Tuning a nanobody against HPr

The target is the bacterial phosphocarrier protein HPr: MTRKPHAQQPANGHAVVKDLTIVNRFGIHARPAALFVRTASQFACDIEVEKNGSTVSAKSIMGLLTLEGSQGSVIRIRARGADAKEAVAALQELIEKKFYED

The starting binder is a nanobody of 124 residues: QVQLQQSGGGLVQAGGSLRLSCAASGRNASKLPIGWFRQAPGKEREFVGGINWNGRSITYADSVRGRFTISRDDAKATVYLQMNSLKPEDTAVYYCATDDPDVVSDDVHANLIWGQGTQVTVSS

Modelled complex:
């Protein structure tokens, strides 16, 4: 059983923020949500995903499924912590690779 | 350790209504995001809809939008699925689920803690 990393409080409070467009055909359904969570969980930083005023943890499958991240949707990723830049870059790559679908 | 106890379900005529309940117990039970899934015979479990921990983000699958409503009662740590205008194709075992904080997997179902399942049968 794989444990999720525990988040540490960041030493510096600046967030890395990026708006990304969902480009895969069927959007963030169950499998993309699981991949997103696995990717986000590799990093210790606090990572949130926002769409249309709703904010969820990037490390919560149920949270991601409730955002309705369809193709063409813009989501905002906000990461705080020492590995925040790396986390955002990894999530951006996952989205740009269409969650390895298509 | 979180547990989900389901209730409700049964046999109903097409056009009828049922209300399913998912009562959570354990750590942070009243603050859990809860999703509903269903599994018809021979099919994989599919997402029906879900509600975030604060009740402000609620999503439905297109096949049930406008007919099903999700709500929560935080005092009872319970989430409800109100199913109206039921159709024979809604016949399935319905499961509630929440995040398992101890598991990270590519298999979405392995990442979740599941209720025991409730049969819903809609007769034509």
């Amino acid at each position: 059983m794989t444990r999720k990393p525990h988040a540490q409080q960041p030493a510096n409070g600046h967030a890395v923020v990026k708006d990304l467009t969902i480009v895969n055909r069927f959007g963030i359904h169950a499998r993309p949500a699981a991949l997103f969570v696995r990717t986000a969980s590799q990093f210790a930083c606090d990572i949130e995903v926002e769409k249309n005023g709703s904010t969820v943890s990037a490390k919560s499958i149920m949270g991601l499924l409730t955002l309705e991240g369809s193709q063409g949707s813009v989501i905002r990723i906000r990461a705080r912590g020492a590995d925040a830049k790396e986390a955002v870059a990894a999530l951006q790559e996952l989205i740009e690779k269409k969650f390895y679908e298509d | 350790q979180v547990q989900l106890q389901q209730s409700g379900g049964g046999l109903v005529q097409a056009g009828g209504s049922l209300r399913l309940s998912c009562a959570a117990s354990g750590r942070n039970a009243s603050k859990l995001p809860i999703g509903w899934f269903r599994q018809a015979p021979g099919k994989e479990r599919e997402f029906v809809g879900g509600i975030n921990w604060n009740g402000r983000s609620i999503t439905y699958a297109d096949s049930v939008r406008g007919r099903f409503t999700i709500s929560r009662d935080d005092a009872k740590a319970t989430v409800y699925l109100q199913m109206n205008s039921l159709k024979p194709e809604d016949t399935a075992v319905y499961y509630c689920a929440t995040d398992d904080p101890d598991v990270v997997s590519d298999d979405v179902h392995a990442n979740l803690i599941w209720g025991q399942g409730t049969q819903v049968t809609v007769s034509s």

The site is mostly helical, taking in HPr's A30 to S41 and I61 to L67, with HPr's S54, V56, S60 and E68 on nearby strands and loops. The nanobody meets it with its CDR loops and part of its framework. Numbering is sequential along each chain.

The structures and effects described here are computed predictions, and none has been checked by experiment. Each mutant is built from, and compared with, the best design so far, called the template. Changes are always in the nanobody.

We begin with I51->R in CDR2, where the isoleucine only grazes HPr's T66. The mutant's predicted affinity is about the same as the template's, so I51 stays. Arginine also just grazes that threonine, and a new hydrogen bond from the nanobody's R56 backbone to HPr's S54 brings no evident gain.

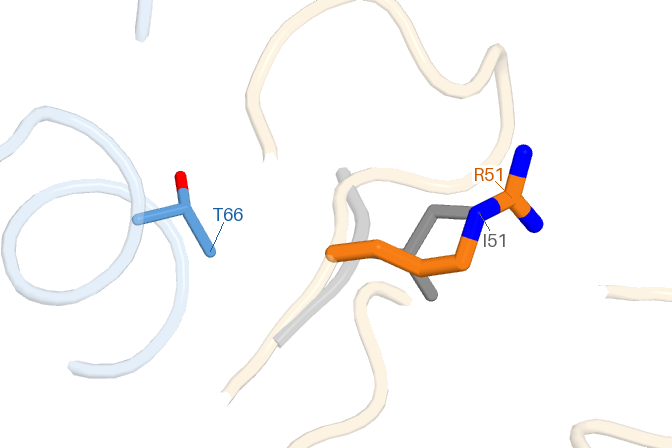
I51->R beside HPr's T66, with the old side chain in gray, the new one in orange and target residues in blue. In every panel, a dashed line is a polar contact in that particular model; the text follows the consensus of the predictions, so the two can differ.

V103->T alters a CDR3 residue that has no steady contact with HPr. Modelled in complex, the mutant seems no different as a binder, and the change is dropped. Threonine finds no lasting partner either, which probably explains the indifference.

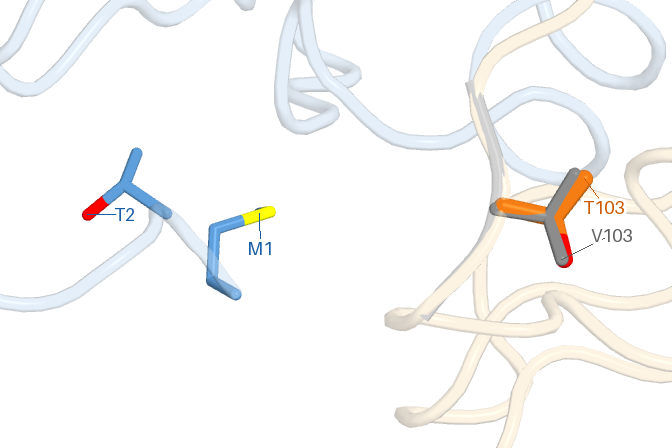
V103->T, drawn with HPr's M1 and T2.

Further along CDR3, V108->P replaces a valine resting against HPr's A30 and I61. This form is predicted to perform better and becomes the template. Proline lies against HPr's A30, R31 and A34. Its compact ring plausibly suits the shallow surface left by the alanines, and it may stiffen the loop as well.

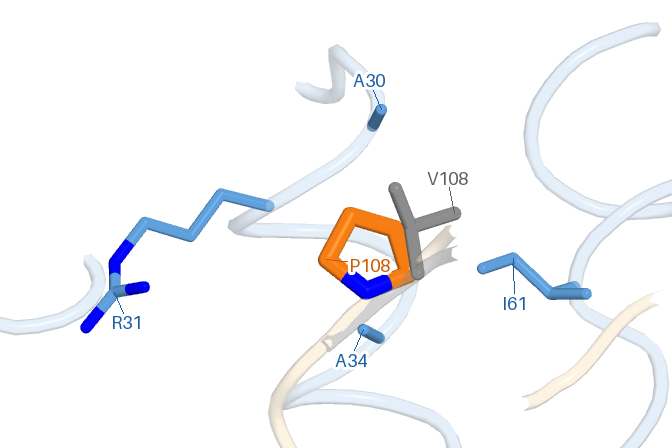
V108->P among HPr's A30, R31, A34 and I61.

The next mutant pairs S57->G with P108->R. The CDR2 serine hydrogen-bonds to HPr's T66, including its backbone, while the proline covers the alanine patch. If both changes are made, the nanobody is expected to bind far worse, so neither is kept. Glycine has no hydroxyl to bond with, and arginine brings a positive charge close to HPr's R31. Either could be costly.

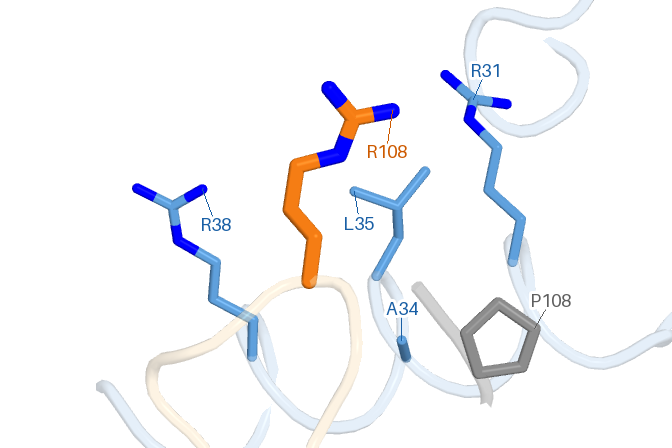
P108->R near HPr's R31, A34, L35 and R38, with the old binder laid onto the new pose.

S57->V comes together with D106->Y, which replaces a CDR3 aspartate that touches HPr's L35 and forms a salt bridge with its R38. With this pair, predicted affinity falls, and the template stands. Valine rests on HPr's S54 and T66, and tyrosine on its R38. Nonpolar contact may not repay the lost polar bonds, though we cannot divide the blame.

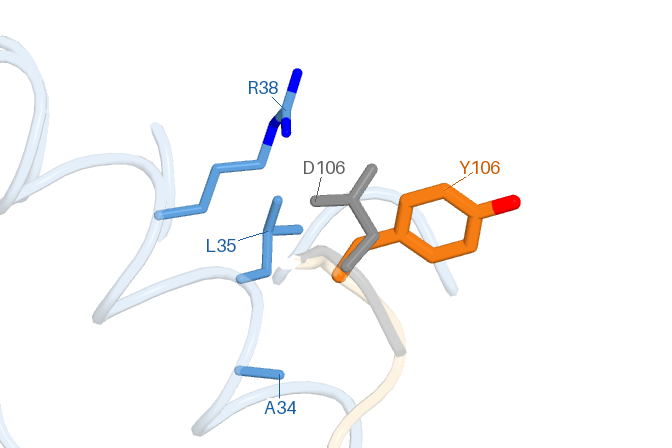
D106->Y beside HPr's A34, L35 and R38.

P108->D puts an acid in place of the ring lying on HPr's A30, R31 and A34. The computed affinity is far lower, so proline stays. Aspartate touches only HPr's A30 and makes no salt bridge with the nearby arginine. An unpaired charge probably sits badly on this nonpolar patch.

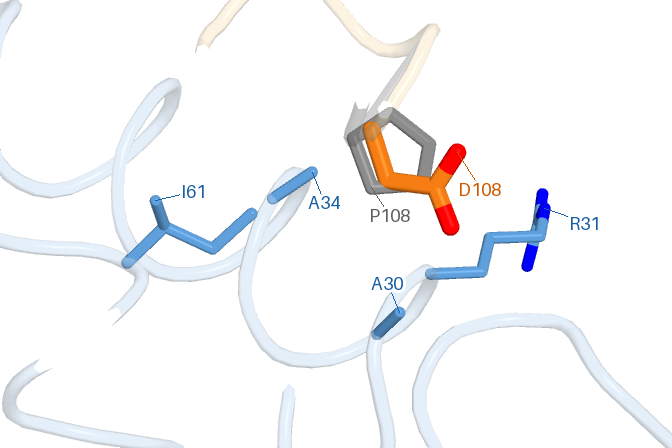
P108->D with HPr's A30, R31, A34 and I61.

Next, N52->S shortens a CDR2 residue that brushes HPr's T55, V56 and T66, while D106->L replaces the aspartate paired with HPr's R38. In the model this mutant is a stronger binder, and both changes enter the template. Serine remains at the margin, leucine nestles against HPr's L35 and R38, and the nanobody's R56 backbone bonds to HPr's S54.

The salt bridge is evidently dispensable, perhaps because leucine fits a neighboring leucine and the hydrocarbon stem of an arginine. Neither change is tested alone, however, so the credit belongs to the pair.

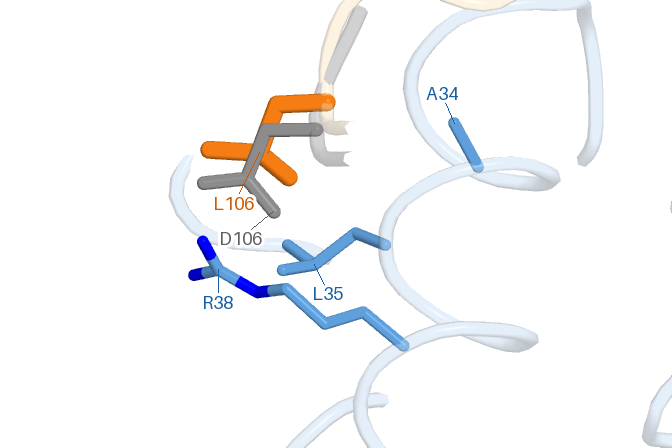
D106->L beside HPr's A34, L35 and R38.

L112->F enlarges a CDR3 side chain that leans on HPr's M62. This form is predicted to perform on a par with the template, which keeps its leucine. Phenylalanine reaches HPr's I61 as well as M62, and the nanobody's D99 gains contact with M62. Either hydrophobic residue appears to do the job.

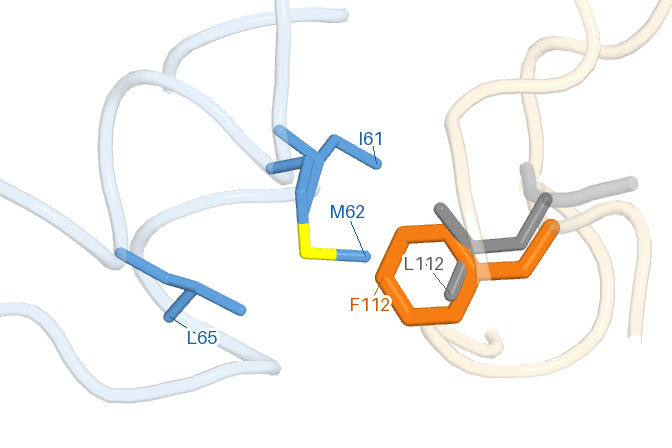
L112->F near HPr's I61, M62 and L65.

In CDR1, I34->P changes a residue in only faint contact with HPr's M62. If it is made, binding is expected to weaken, so it is set aside. The proline has no steady contact, its neighbor P33 loses HPr's M62, and the nanobody's S57 loses a hydrogen bond to HPr's T66. Gains at the nanobody's F37 and D99 do not compensate. Proline may distort the backbone that positions the loop.

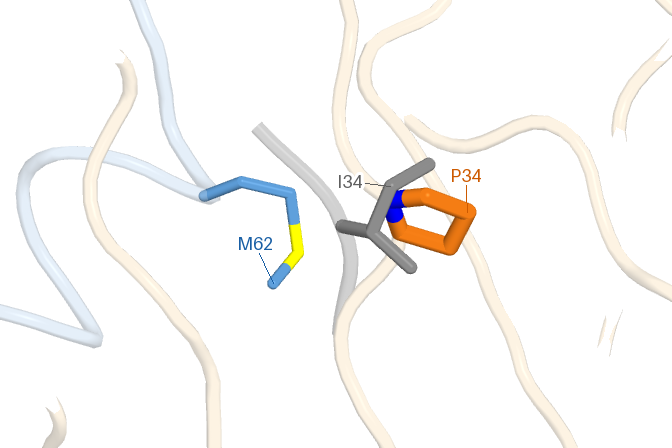
I34->P near HPr's M62.

V104->A and P108->S both alter CDR3, where the valine covers HPr's R38 and S41 and the proline its A30 and A34. With both, predicted affinity drops sharply, and neither is retained. Alanine hardly reaches the valine's partners, and serine touches only HPr's A30. The likely cost is lost nonpolar coverage of the helix, from either position or both.

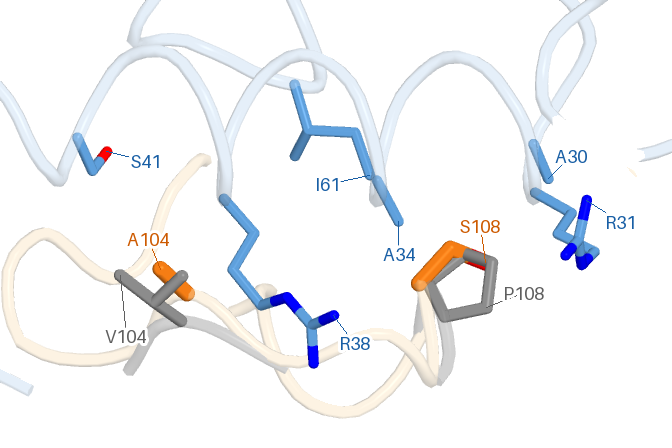
V104->A and P108->S with HPr's A30, R31, A34, R38, S41 and I61.

D99->Y replaces a CDR3 aspartate that hydrogen-bonds to HPr's S60 and to the backbone of its I61 and M62. The mutant's predicted affinity is far lower, so the aspartate stays. The model cannot place this nanobody with confidence, leaving no new contacts to read. A carboxylate is well suited to backbone NH groups at the start of a helix, and a bulky ring presumably cannot stand in.

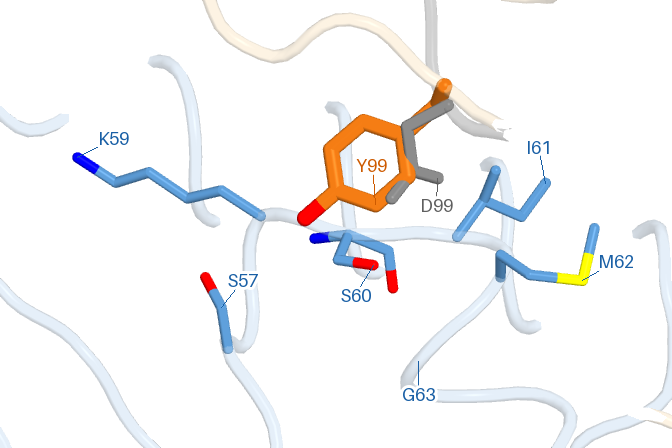
D99->Y laid onto the earlier design's pose, with HPr's S57 and K59 through G63.

G50->R puts a long side chain into CDR2, where glycine scarcely touches HPr's T66. The modelled mutant is a much weaker binder and is discarded. Arginine bonds to HPr's S54 and T66 and lies against its V56 and M62, but the whole pose shifts. Other contacts form, while the nanobody's F47 leaves HPr's L65 and its R56 and S57 lose hydrogen bonds. The original fit probably has no room for this side chain.

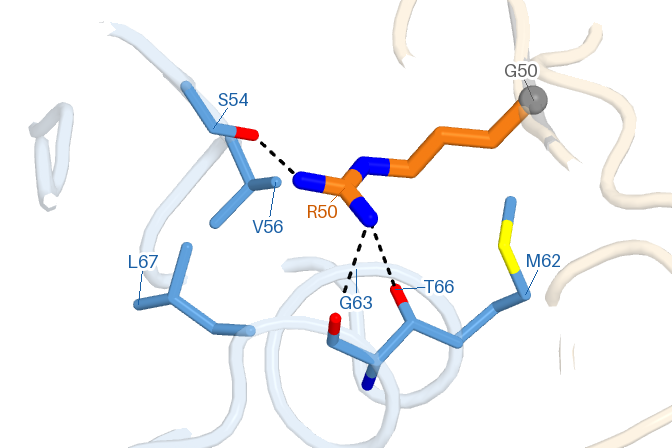
G50->R with HPr's S54, V56, M62, G63, T66 and L67, the old binder laid onto the new pose.

P33->H changes a CDR1 proline that sits against HPr's M62. This form is predicted to outperform the template and takes its place. Histidine keeps that contact and extends to HPr's V56 and G63, while the nanobody's D99 also settles against M62. The flat ring likely fills space over the glycine, outweighing a lost hydrogen bond from the nanobody's S57 to HPr's T66.

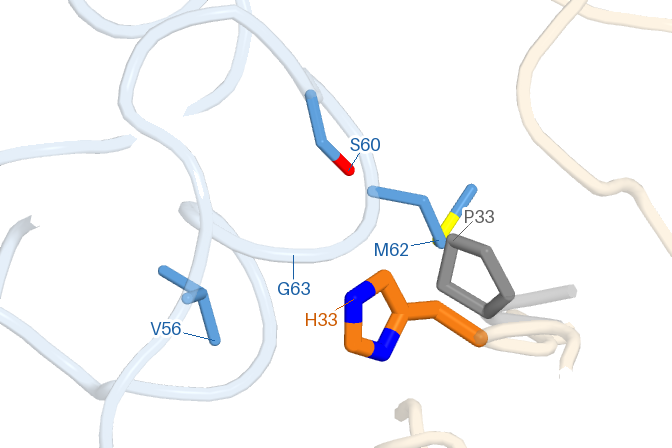
P33->H among HPr's V56, S60, M62 and G63.

Nearby in CDR1, G35->V adds a branched side chain where glycine just brushes HPr's M62. If it is made, the nanobody is expected to bind much worse, so glycine remains. No reliable pose emerges. One possibility is that valine takes up space the methionine needs.

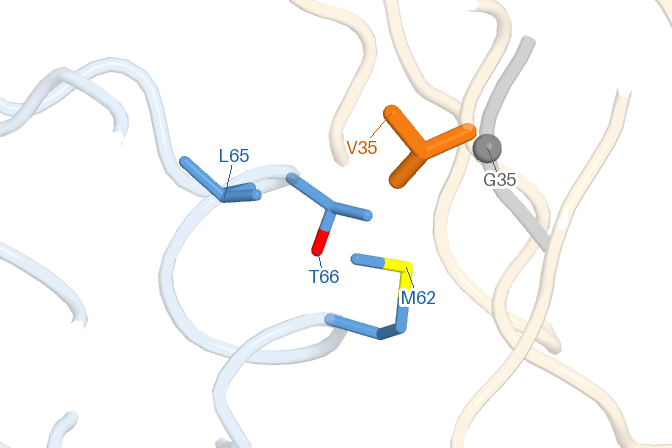
G35->V near HPr's M62, L65 and T66.

H33->W enlarges the ring on HPr's V56, M62 and G63. It comes with T59->K, replacing a CDR2 threonine that bonds to the backbone of HPr's T66 and touches its E68. With these changes, computed affinity falls steeply, and both are dropped.

Tryptophan additionally reaches HPr's T66, but lysine loses the backbone bond and forms no salt bridge with HPr's E68. The nanobody's S57 and F47 also lose their hold on HPr's T66 and L65, respectively. Either larger residue could be prying this edge apart.

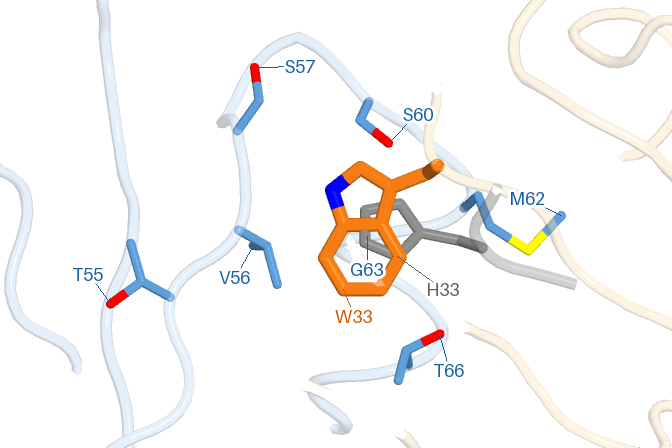
H33->W with HPr's T55, V56, S57, S60, M62, G63 and T66.

L106->I and P108->N replace the leucine on HPr's L35 and R38 and the proline on its A30 and A34. The predicted affinity is far below that of the template, which stays. Both new residues hydrogen-bond to HPr's R38, the isoleucine through its backbone. Yet HPr's L35 and both alanines lose these partners, and the nanobody's V104 comes away too. The new bonds seem a poor trade for that packing, whichever change is responsible.

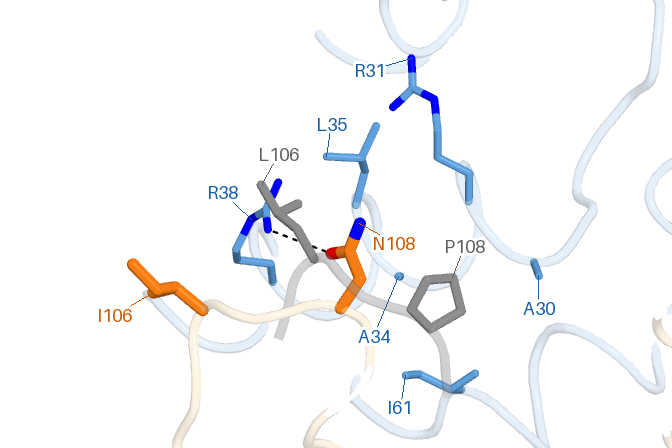
L106->I and P108->N with HPr's A30, R31, A34, L35, R38 and I61.

G50->T tries a modest side chain at the glycine that skims HPr's T66. Modelled with the target, the mutant binds far more weakly and is not kept. Threonine meets HPr's M62 and the nanobody's S52 meets its T66, so the contacts alone do not explain the loss. Taken with the arginine result, it suggests this position needs glycine's small size or backbone freedom.

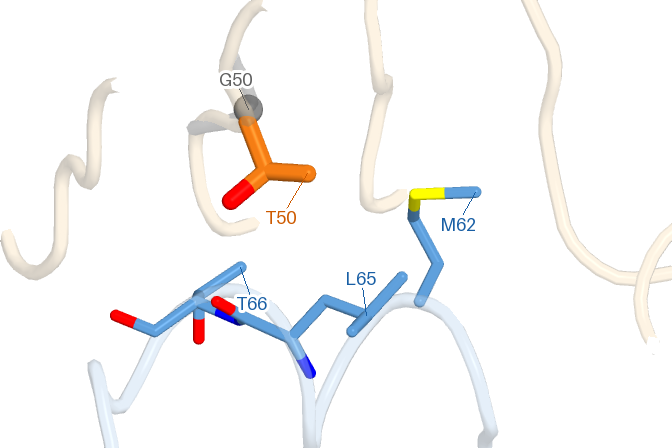
G50->T near HPr's M62, L65 and T66.

D99->P swaps out the aspartate bonded to HPr's S60 and the backbone of its I61 and M62. This form is predicted to perform far worse, and the template is unchanged. As with tyrosine, the model finds no dependable pose. Both replacements lack the carboxylate, which supports its role as an anchor.

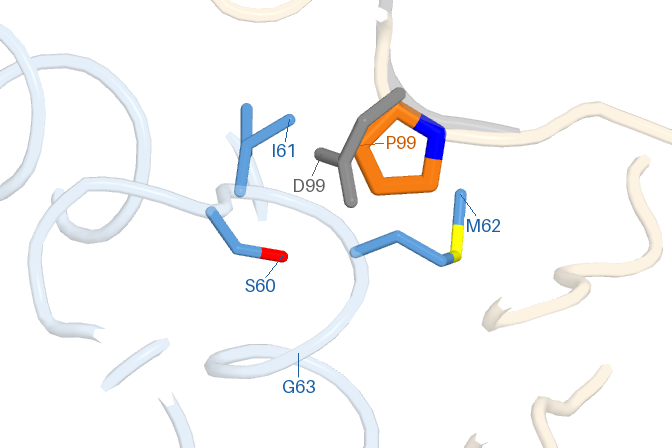
D99->P laid onto the earlier design's pose, with HPr's S60 through G63.

I51->G removes the side chain of a residue that grazes HPr's T66. If it is made, the nanobody is expected to bind about equally well, so isoleucine stays. Glycine remains marginal, while the nanobody's S57 regains a bond to HPr's T66 and its P108 touches HPr's R31. With arginine also tolerated, this side chain appears to matter little to the interface.

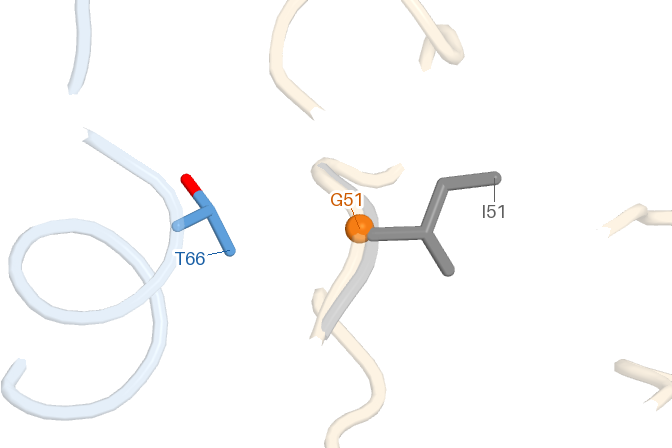
I51->G beside HPr's T66.

The best design carries P33->H, N52->S, D106->L and V108->P. It is predicted to bind far better than the start, with a confidently modelled interface.

Its sequence is: QVQLQQSGGGLVQAGGSLRLSCAASGRNASKLHIGWFRQAPGKEREFVGGISWNGRSITYADSVRGRFTISRDDAKATVYLQMNSLKPEDTAVYYCATDDPDVVSLDPHANLIWGQGTQVTVSS

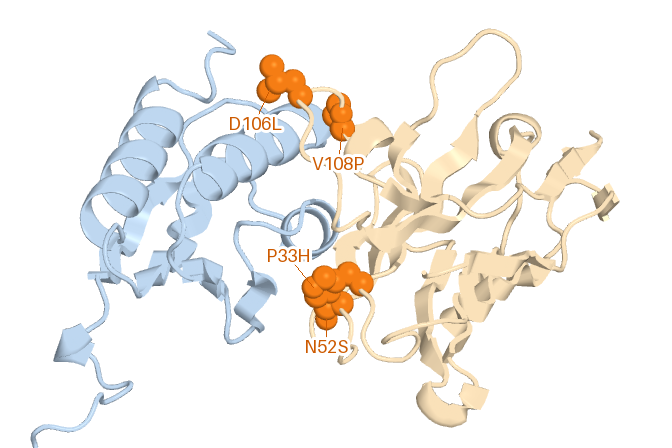
The final complex, with HPr in pale blue, the nanobody in pale orange and the side chains that differ from the start as orange spheres.

For this target, the predictions favor a polar anchor surrounded by close, mostly nonpolar packing. The nanobody's D99 supplies the anchor at HPr's S60 to M62. Around it, the nanobody's H33, F37, N111 and L112 cover HPr's I61 and M62, and its F47 covers HPr's L65. Along the other helix, the favored binder residues are compact and hydrophobic: V104, L106 and especially P108. At the far edge, the models retain the nanobody's small hydroxyl residues S57 and T59 for the backbone of HPr's T66, and its R65 for a salt bridge with HPr's E68.

The predictions argue against replacing the nanobody's D99, adding side chains at its G35 or G50, putting proline at 34, or placing charged or polar groups at 108. Positions 51, 103 and 112 tolerate the changes tried. Extra contacts appear to help only when they leave the existing fit largely intact.